The target is a DUF2846 domain-containing protein.

Target sequence: MKSWFKLVAGAAVAVLLAGCAGPKFDALHGKMPPIAQGNGRIYFYQPQPTNLAAAQQKLRVNNEVVGRNKPGSFFFVDRPAGSYVVTNLYWTGDGVSFMLDPGQTRYVRVMAEVYGATGAVGKLSMQLVDPAEVAENEMRGLRYWGAATPERMPGY

Starting minibinder sequence: GPPLTDAQRADLFDEFVSLMDSFAEKGLPLDEKVFVDIHAFTTDGRVDKKQLAEVYRAALAYWRAQQ

Predicted starting complex, target first:
Amino acid sequence: MKSWFKLVAGAAVAVLLAGCAGPKFDALHGKMPPIAQGNGRIYFYQPQPTNLAAAQQKLRVNNEVVGRNKPGSFFFVDRPAGSYVVTNLYWTGDGVSFMLDPGQTRYVRVMAEVYGATGAVGKLSMQLVDPAEVAENEMRGLRYWGAATPERMPGY
Amino acid sequence: GPPLTDAQRADLFDEFVSLMDSFAEKGLPLDEKVFVDIHAFTTDGRVDKKQLAEVYRAALAYWRAQQ
Repeated sequence: MKSWFKLVAGAAVAVLLAGCAGPKFDALHGKMPPIAQGNGRIYFYQPQPTNLAAAQQKLRVNNEVVGRNKPGSFFFVDRPAGSYVVTNLYWTGDGVSFMLDPGQTRYVRVMAEVYGATGAVGKLSMQLVDPAEVAENEMRGLRYWGAATPERMPGY
Repeated sequence: GPPLTDAQRADLFDEFVSLMDSFAEKGLPLDEKVFVDIHAFTTDGRVDKKQLAEVYRAALAYWRAQQ
């Protein structure tokens, strides 16, 4: 069989475990897993209403898929200190580049453009957000969801 | 426009399926014209609607089989 659709379909079935969105960022205040020595943390968050119908596009760090955008959600990955590029392969051209220092936390806001009256989404845009307080305020009511390899959260 | 690469087609397929899940969860119809128009907009018209419709139909068949 030469159809790559069947291969993609098989992979999609294998990742069926999703379930509910996790706890809110505010509920996890002070309870996040510690950042291992030598690593920094990269948050991805989408401060759009959870009732927004959305394509759940892949998010990549240095071309590695780390999760998917989900309205009203956040997640994070930990990576060694160094240079990073966050992208979406879906022809947006809207990547962000940044340095990650040991112990540093960086925040990437992900926004989907709304199409028509249905609330359906299209193009993603991504923006590095500084200072951290701005991003954390926007994340307060967002739920932990979307990571390719979810972390075990306290009380979840 | 130019033909989709395998990687682009796979990403598009995934996006159609994920949008179908979201629409269905919210009680919205899985209308081909709406889905194709959203993705024509998302790709800035770089993918012609015939290719989008072909990927949509494959994605819809897969989505229905998973229900």

All structures and binding outcomes here are computed predictions, not measurements.

## Candidate 1

Predicted engagement of the target wanes with Ala10Tyr + Tyr62Gln, and the starting design remains the template. Neither Ala10, in the binder's first helix, nor Tyr62, in its third, makes a stable contact with the target. The variant cannot be placed reliably, so contacts do not explain the loss.

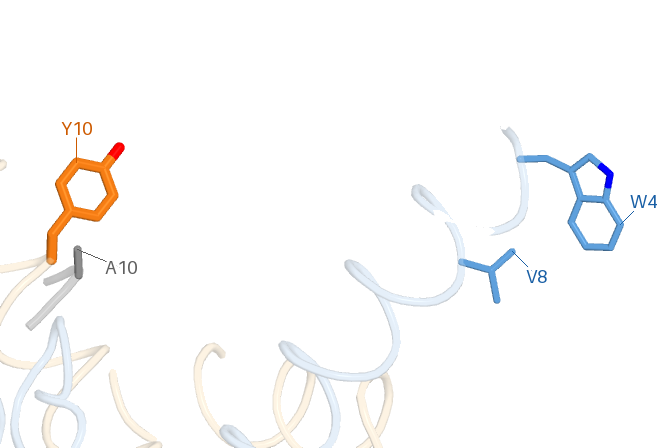
Ala10Tyr with target Trp4 and Val8, showing the old side chain in gray, the new one in orange and target residues in blue. These views use one predicted model apiece and draw its polar contacts as dashes; the text follows the consensus of the predictions, so the two can differ.

## Candidate 2

The binder bearing Gln8Ala + Phe23Gln is predicted to engage the target far less tightly than the template does. In the template's first helix, Gln8 rests against target Trp91, and Phe23 against target Ala53 and Ala120. No dependable bound structure emerges, but shortening one side chain and making the other polar may weaken packing at both ends of the helix.

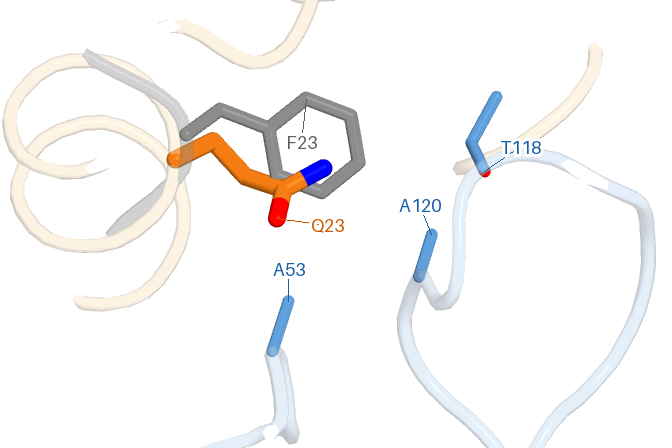
Phe23Gln with target Ala53, Thr118 and Ala120.

## Candidate 3

With Val34Arg + His39Ala, computed binding comes out about equal to that of the template, which is retained. Both positions lie in the binder's second helix. Arg34 reaches target Thr118, where valine had no lasting partner, while Ala39 gives up the histidine's marginal contact with target Tyr90. The effects may be small or may cancel.

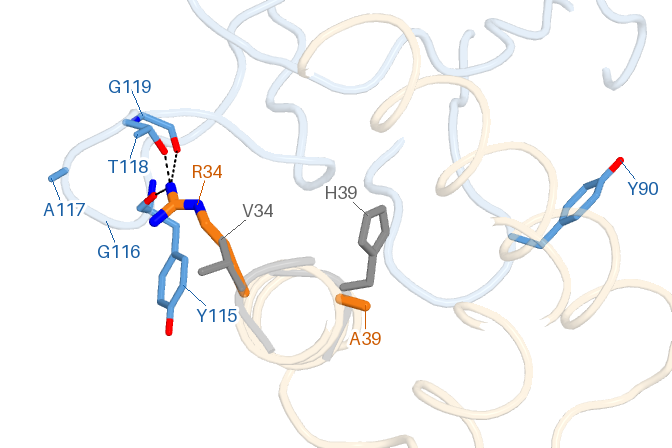
Val34Arg + His39Ala with target Tyr90 and the stretch from Tyr115 to Gly119.

## Candidate 4

The variant Leu12Lys + Leu19Tyr shows a loss of predicted affinity. In the template's first helix, Leu12 lies against target Tyr90, and Leu19 against target Ala54 and Ala55. The variant's placement is uncertain, but a charge at one packing site or a bulky ring at the other could fit poorly.

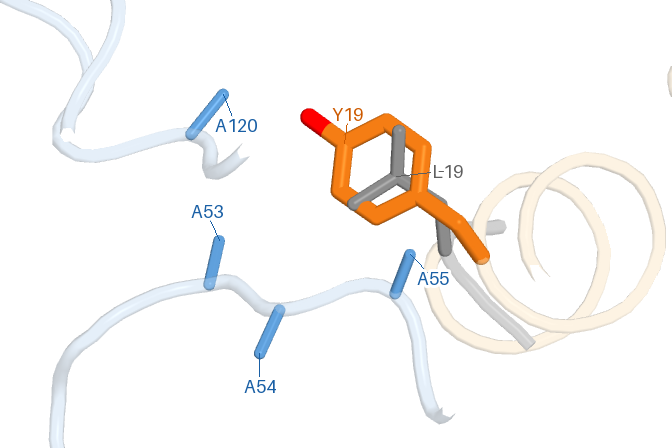
Leu19Tyr, overlaid on the template's pose, with target Ala53, Ala54, Ala55 and Ala120.

## Candidate 5

Modelled engagement weakens with Arg9Met + Asp11Ile, both in the first helix. Binder Arg9 has no persistent target partner, whereas Asp11 forms salt bridges with target Lys58 and Arg60 and touches target Leu89. Isoleucine cannot pair with these positive charges, a plausible cause of the loss, although the variant's own contacts are unresolved.

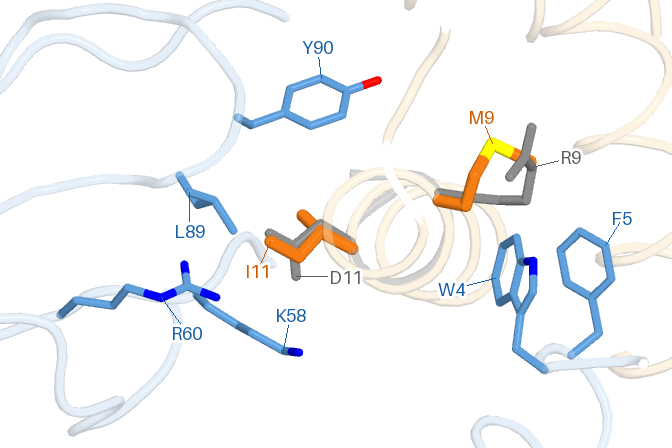
Arg9Met + Asp11Ile, overlaid on the template's pose, with target residues including Lys58, Arg60 and Leu89.

## Candidate 6

The binder bearing Phe23Glu + His39Phe is expected to hold the target less tightly than the template does. The first substitution puts a charge where the binder's aromatic ring met target Ala53 and Ala120, and the second replaces a histidine that only grazes target Tyr90. Burying a carboxylate against alanines is generally costly, but without a reliable complex this explanation remains an inference.

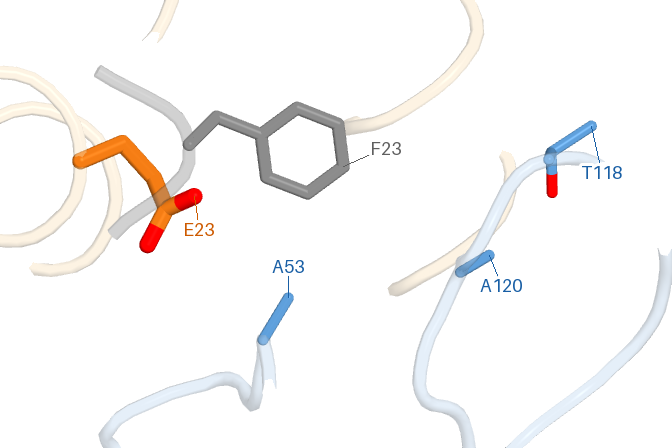
Phe23Glu with target Ala53, Thr118 and Ala120.

## Candidate 7

With Gln8Leu + Ala10Phe, predicted binding comes out weaker than for the template. Binder Gln8 originally leans on target Trp91, while Ala10 has no regular partner. Both replacements make the first helix more hydrophobic, but the variant has no well-defined position on the target, and the cause of the loss is unclear.

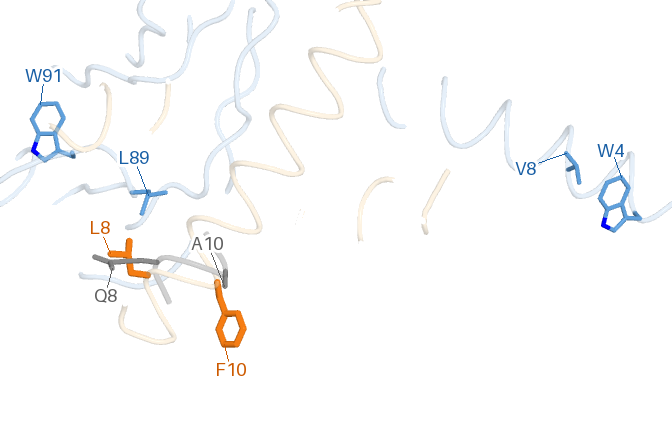
Gln8Leu + Ala10Phe with target Trp4, Val8, Leu89 and Trp91.

## Candidate 8

The variant Asp14Pro + Phe41Leu shows a large loss of predicted affinity. In the template, Asp14 pairs with target Lys58 and Arg68, and Phe41, in the second helix, sits against target Tyr115. Proline removes the charge and probably distorts the first helix, while leucine offers no aromatic face. No trustworthy complex is obtained, and either substitution could contribute.

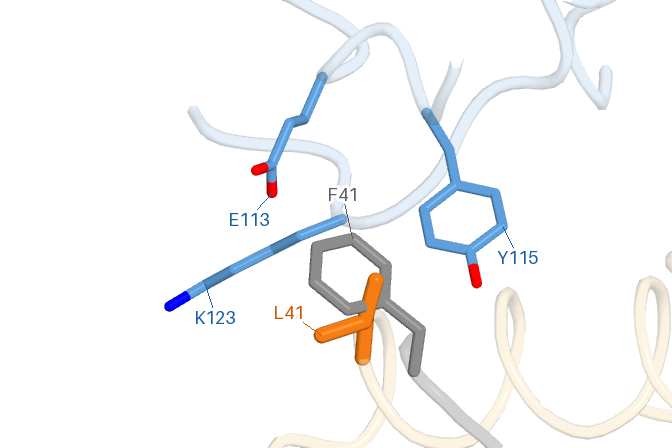
Phe41Leu with target Glu113, Tyr115 and Lys123.

## Candidate 9

Predicted engagement falls sharply with Arg9Ala + Asp11Asn. Asparagine is close in shape to binder Asp11 but cannot reproduce its salt bridges to target Lys58 and Arg60. Together with candidate 5, this suggests that the charge matters. However, both variants also replace binder Arg9, and neither is placed with confidence.

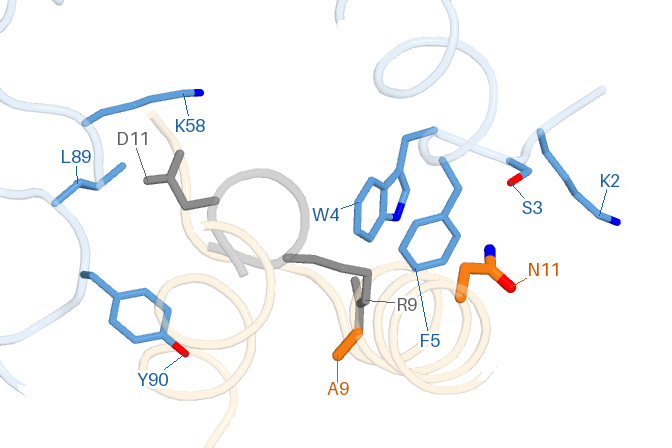
Arg9Ala + Asp11Asn, overlaid on the template's pose, with target residues including Lys58, Leu89 and Tyr90.

## Candidate 10

The binder bearing Val34Glu + Thr43Val is predicted to engage the target more tightly than the template does, and it becomes the new template. In the second helix, Glu34 packs against and hydrogen-bonds to target Thr118, where valine made no stable contact. Binder Thr43 touched target Tyr90 and Trp91, and Val43 keeps only the tryptophan. Binder Ser18 also gains contact with target Ala55. The new hydrogen bond may help, as may a wholly nonpolar side chain beside the tryptophan, but neither substitution is tested alone.

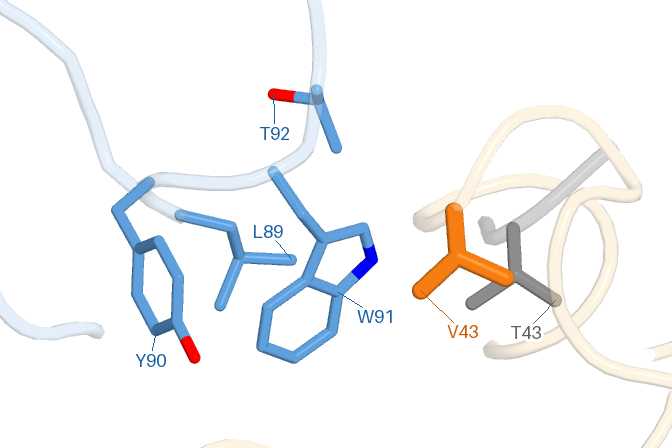
Thr43Val with target Leu89, Tyr90, Trp91 and Thr92.

## Candidate 11

With Gln8Val + Thr42Leu, computed binding comes out weaker than for the new template. Binder Val8 loses the glutamine's contact with target Trp91. In the second helix, Thr42 fitted against target Gly122 and Lys123 and hydrogen-bonded to the lysine's backbone, whereas Leu42, which has no hydroxyl, meets target Tyr90 instead. The hydrogen bond from binder Glu15 to target Gln57 also disappears, as does the contact of binder Ser18 with target Ala55. These losses probably outweigh the new packing.

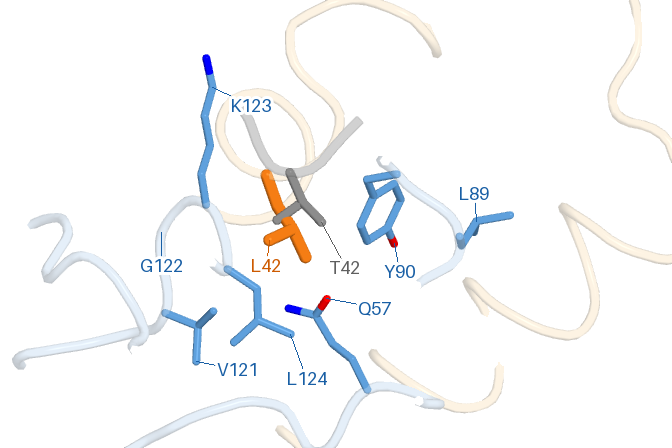
Thr42Leu with target residues including Tyr90, Gly122 and Lys123.

## Candidate 12

The variant Asp14Tyr + Ser22Leu shows a steep drop in predicted affinity. In the template's first helix, Asp14 forms a salt bridge with target Arg68, and Ser22 hydrogen-bonds to the backbone of target Ala54. The variant's binding geometry is uncertain, but neither of the larger side chains can reproduce the interaction it replaces, which may account for the drop.

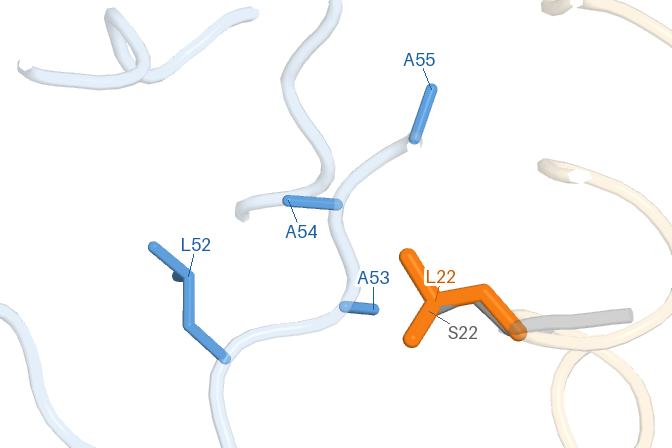
Ser22Leu, overlaid on the template's pose, with target Leu52, Ala53, Ala54 and Ala55.

## Candidate 13

Predicted engagement intensifies with Gly1Met + Glu15Ile, and both substitutions join the template. Binder position 1 makes no lasting target contact before or after. In the first helix, Ile15 gives up the glutamate's hydrogen bond to target Gln57, but still packs against that residue and adds target Leu89. Binder Arg46 also settles against target Thr92. Hydrophobic packing at position 15 is a plausible source of the gain, although its effect is not isolated.

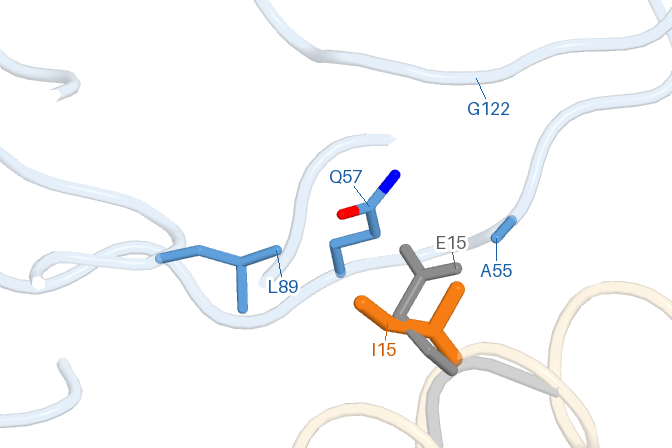
Glu15Ile with target Ala55, Gln57, Leu89 and Gly122.

## Candidate 14

The binder bearing Leu28Phe + Arg46Glu, both in loops, is predicted to engage the target far less tightly than the template does. Binder Leu28 only brushed target Ala53, whereas Phe28 presses against target Ala53 and Thr118. Binder Glu46 loses the arginine's packing and backbone hydrogen bond with target Thr92.

The binder also moves on the target. Its Val43 gains target Tyr90, but its Gln8 and Asp11 lose their interactions with target Trp91, and its Thr42 no longer hydrogen-bonds to target Lys123. Either the added bulk or the charge reversal could drive this rearrangement.

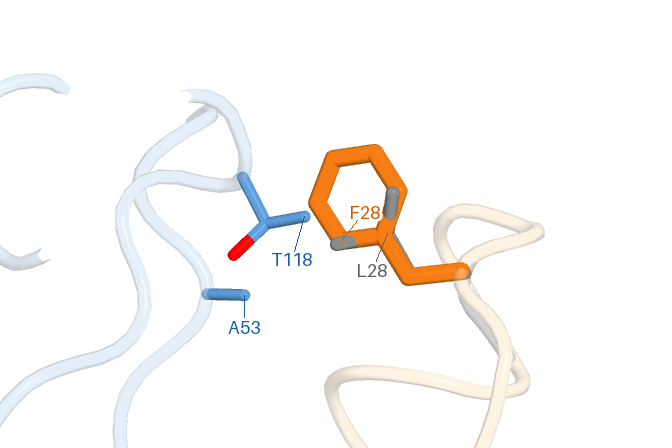
Leu28Phe with target Ala53 and Thr118, showing the template binder overlaid on the new pose.

## Candidate 15

With Leu30Phe + His39Leu, modelled binding comes out stronger than for the template, and the pair is carried forward. Neither binder position 30, in a loop, nor 39, in the second helix, holds a consistent target contact before or after. The only new contact is between binder Val43 and target Thr92. An indirect effect on the binder's own packing is possible, but the contacts do not establish a cause.

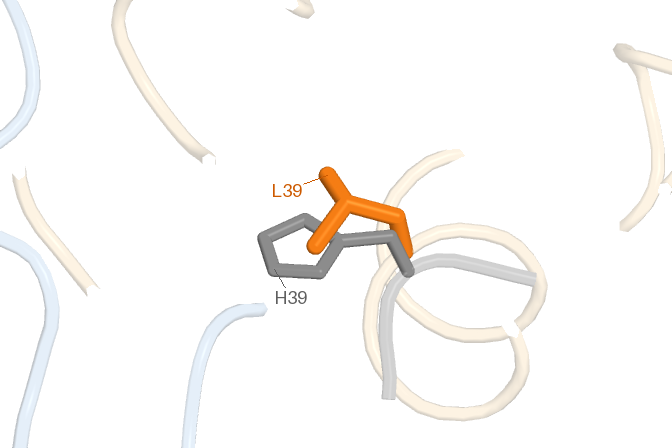
His39Leu, with no target residue near enough to be drawn.

## Candidate 16

The variant Asp14Thr + Leu28Tyr shows a large loss of predicted affinity. Binder Thr14 scarcely reaches target Arg68, with which the aspartate formed a salt bridge. Binder Tyr28 exchanges the leucine's faint contact with target Ala53 for packing against target Thr118. The binder is displaced, separating its Ile15 from target Leu89 and its Val43 from target Thr92. Both the missing charge and the larger ring echo earlier losses, so either may be responsible.

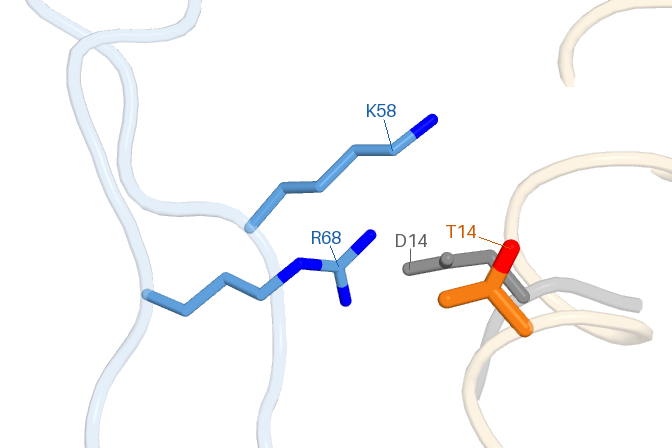
Asp14Thr with target Lys58 and Arg68.

## Candidate 17

Predicted engagement declines with Gln8Ile + Ile15Thr, leaving the template unchanged. Binder Ile8 preserves the contact with target Trp91, while Thr15 keeps target Gln57 but loses target Leu89. Elsewhere, binder Arg46 gains a salt bridge with target Asp94, and binder Val43 parts from target Thr92. The result fits a preference for a hydrophobic side chain at position 15, though position 8 may contribute.

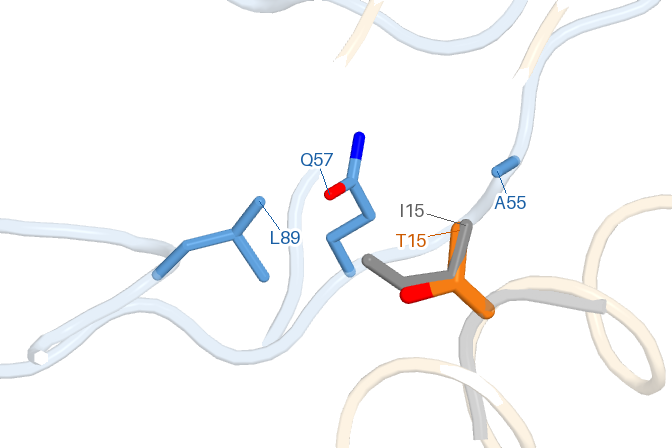
Ile15Thr with target Ala55, Gln57 and Leu89.

## Final design and target preferences

The best design is candidate 15, whose predicted binding is far stronger than that of the starting design and whose interface is modelled with confidence. It carries Gly1Met + Glu15Ile + Leu30Phe + Val34Glu + His39Leu + Thr43Val.

Final sequence: MPPLTDAQRADLFDIFVSLMDSFAEKGLPFDEKEFVDILAFTVDGRVDKKQLAEVYRAALAYWRAQQ

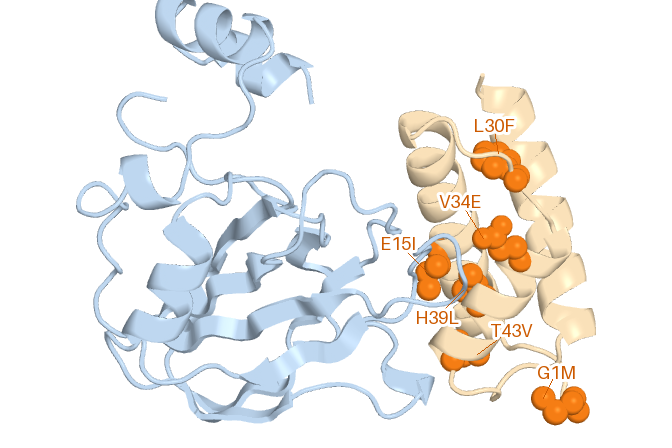
The whole final complex, with the target in pale blue, the binder in pale orange and side chains that differ from the start as orange spheres.

Because substitutions come in pairs, preferences at single positions are inferred. In the binder's first helix, the predictions favor acidic residues at 11 and 14, facing target Arg60 and Arg68, and a hydrophobic residue at 15, against target Gln57 and Leu89. They favor keeping Gln8 and Leu12 beside target Trp91, and nonpolar Leu19 and Phe23 on the patch formed by target Ala53, Ala55 and Ala120. Binder Ser18, Ser22 and Lys26 add hydrogen bonds to the target backbone.

In the second helix and the following loop, the favored design has a hydrogen-bond acceptor at 34 for target Thr118, Ile38 and aromatic Phe41 against target Tyr115, and a small hydroxyl-bearing residue at 42 for the backbone of target Lys123, whose charge pairs with binder Asp44. Binder Val43 and Arg46 cover target Trp91 and Thr92. Away from the interface, binder Phe30 and Leu39 are favored as a pair.

The predictions argue against neutralizing binder positions 11 or 14, making 23 polar or charged, placing leucine at 22 or 42, and reversing the charge at 46. They also disfavor aromatic rings at 28, which add local packing but appear only in variants with a displaced binder and much weaker predicted binding.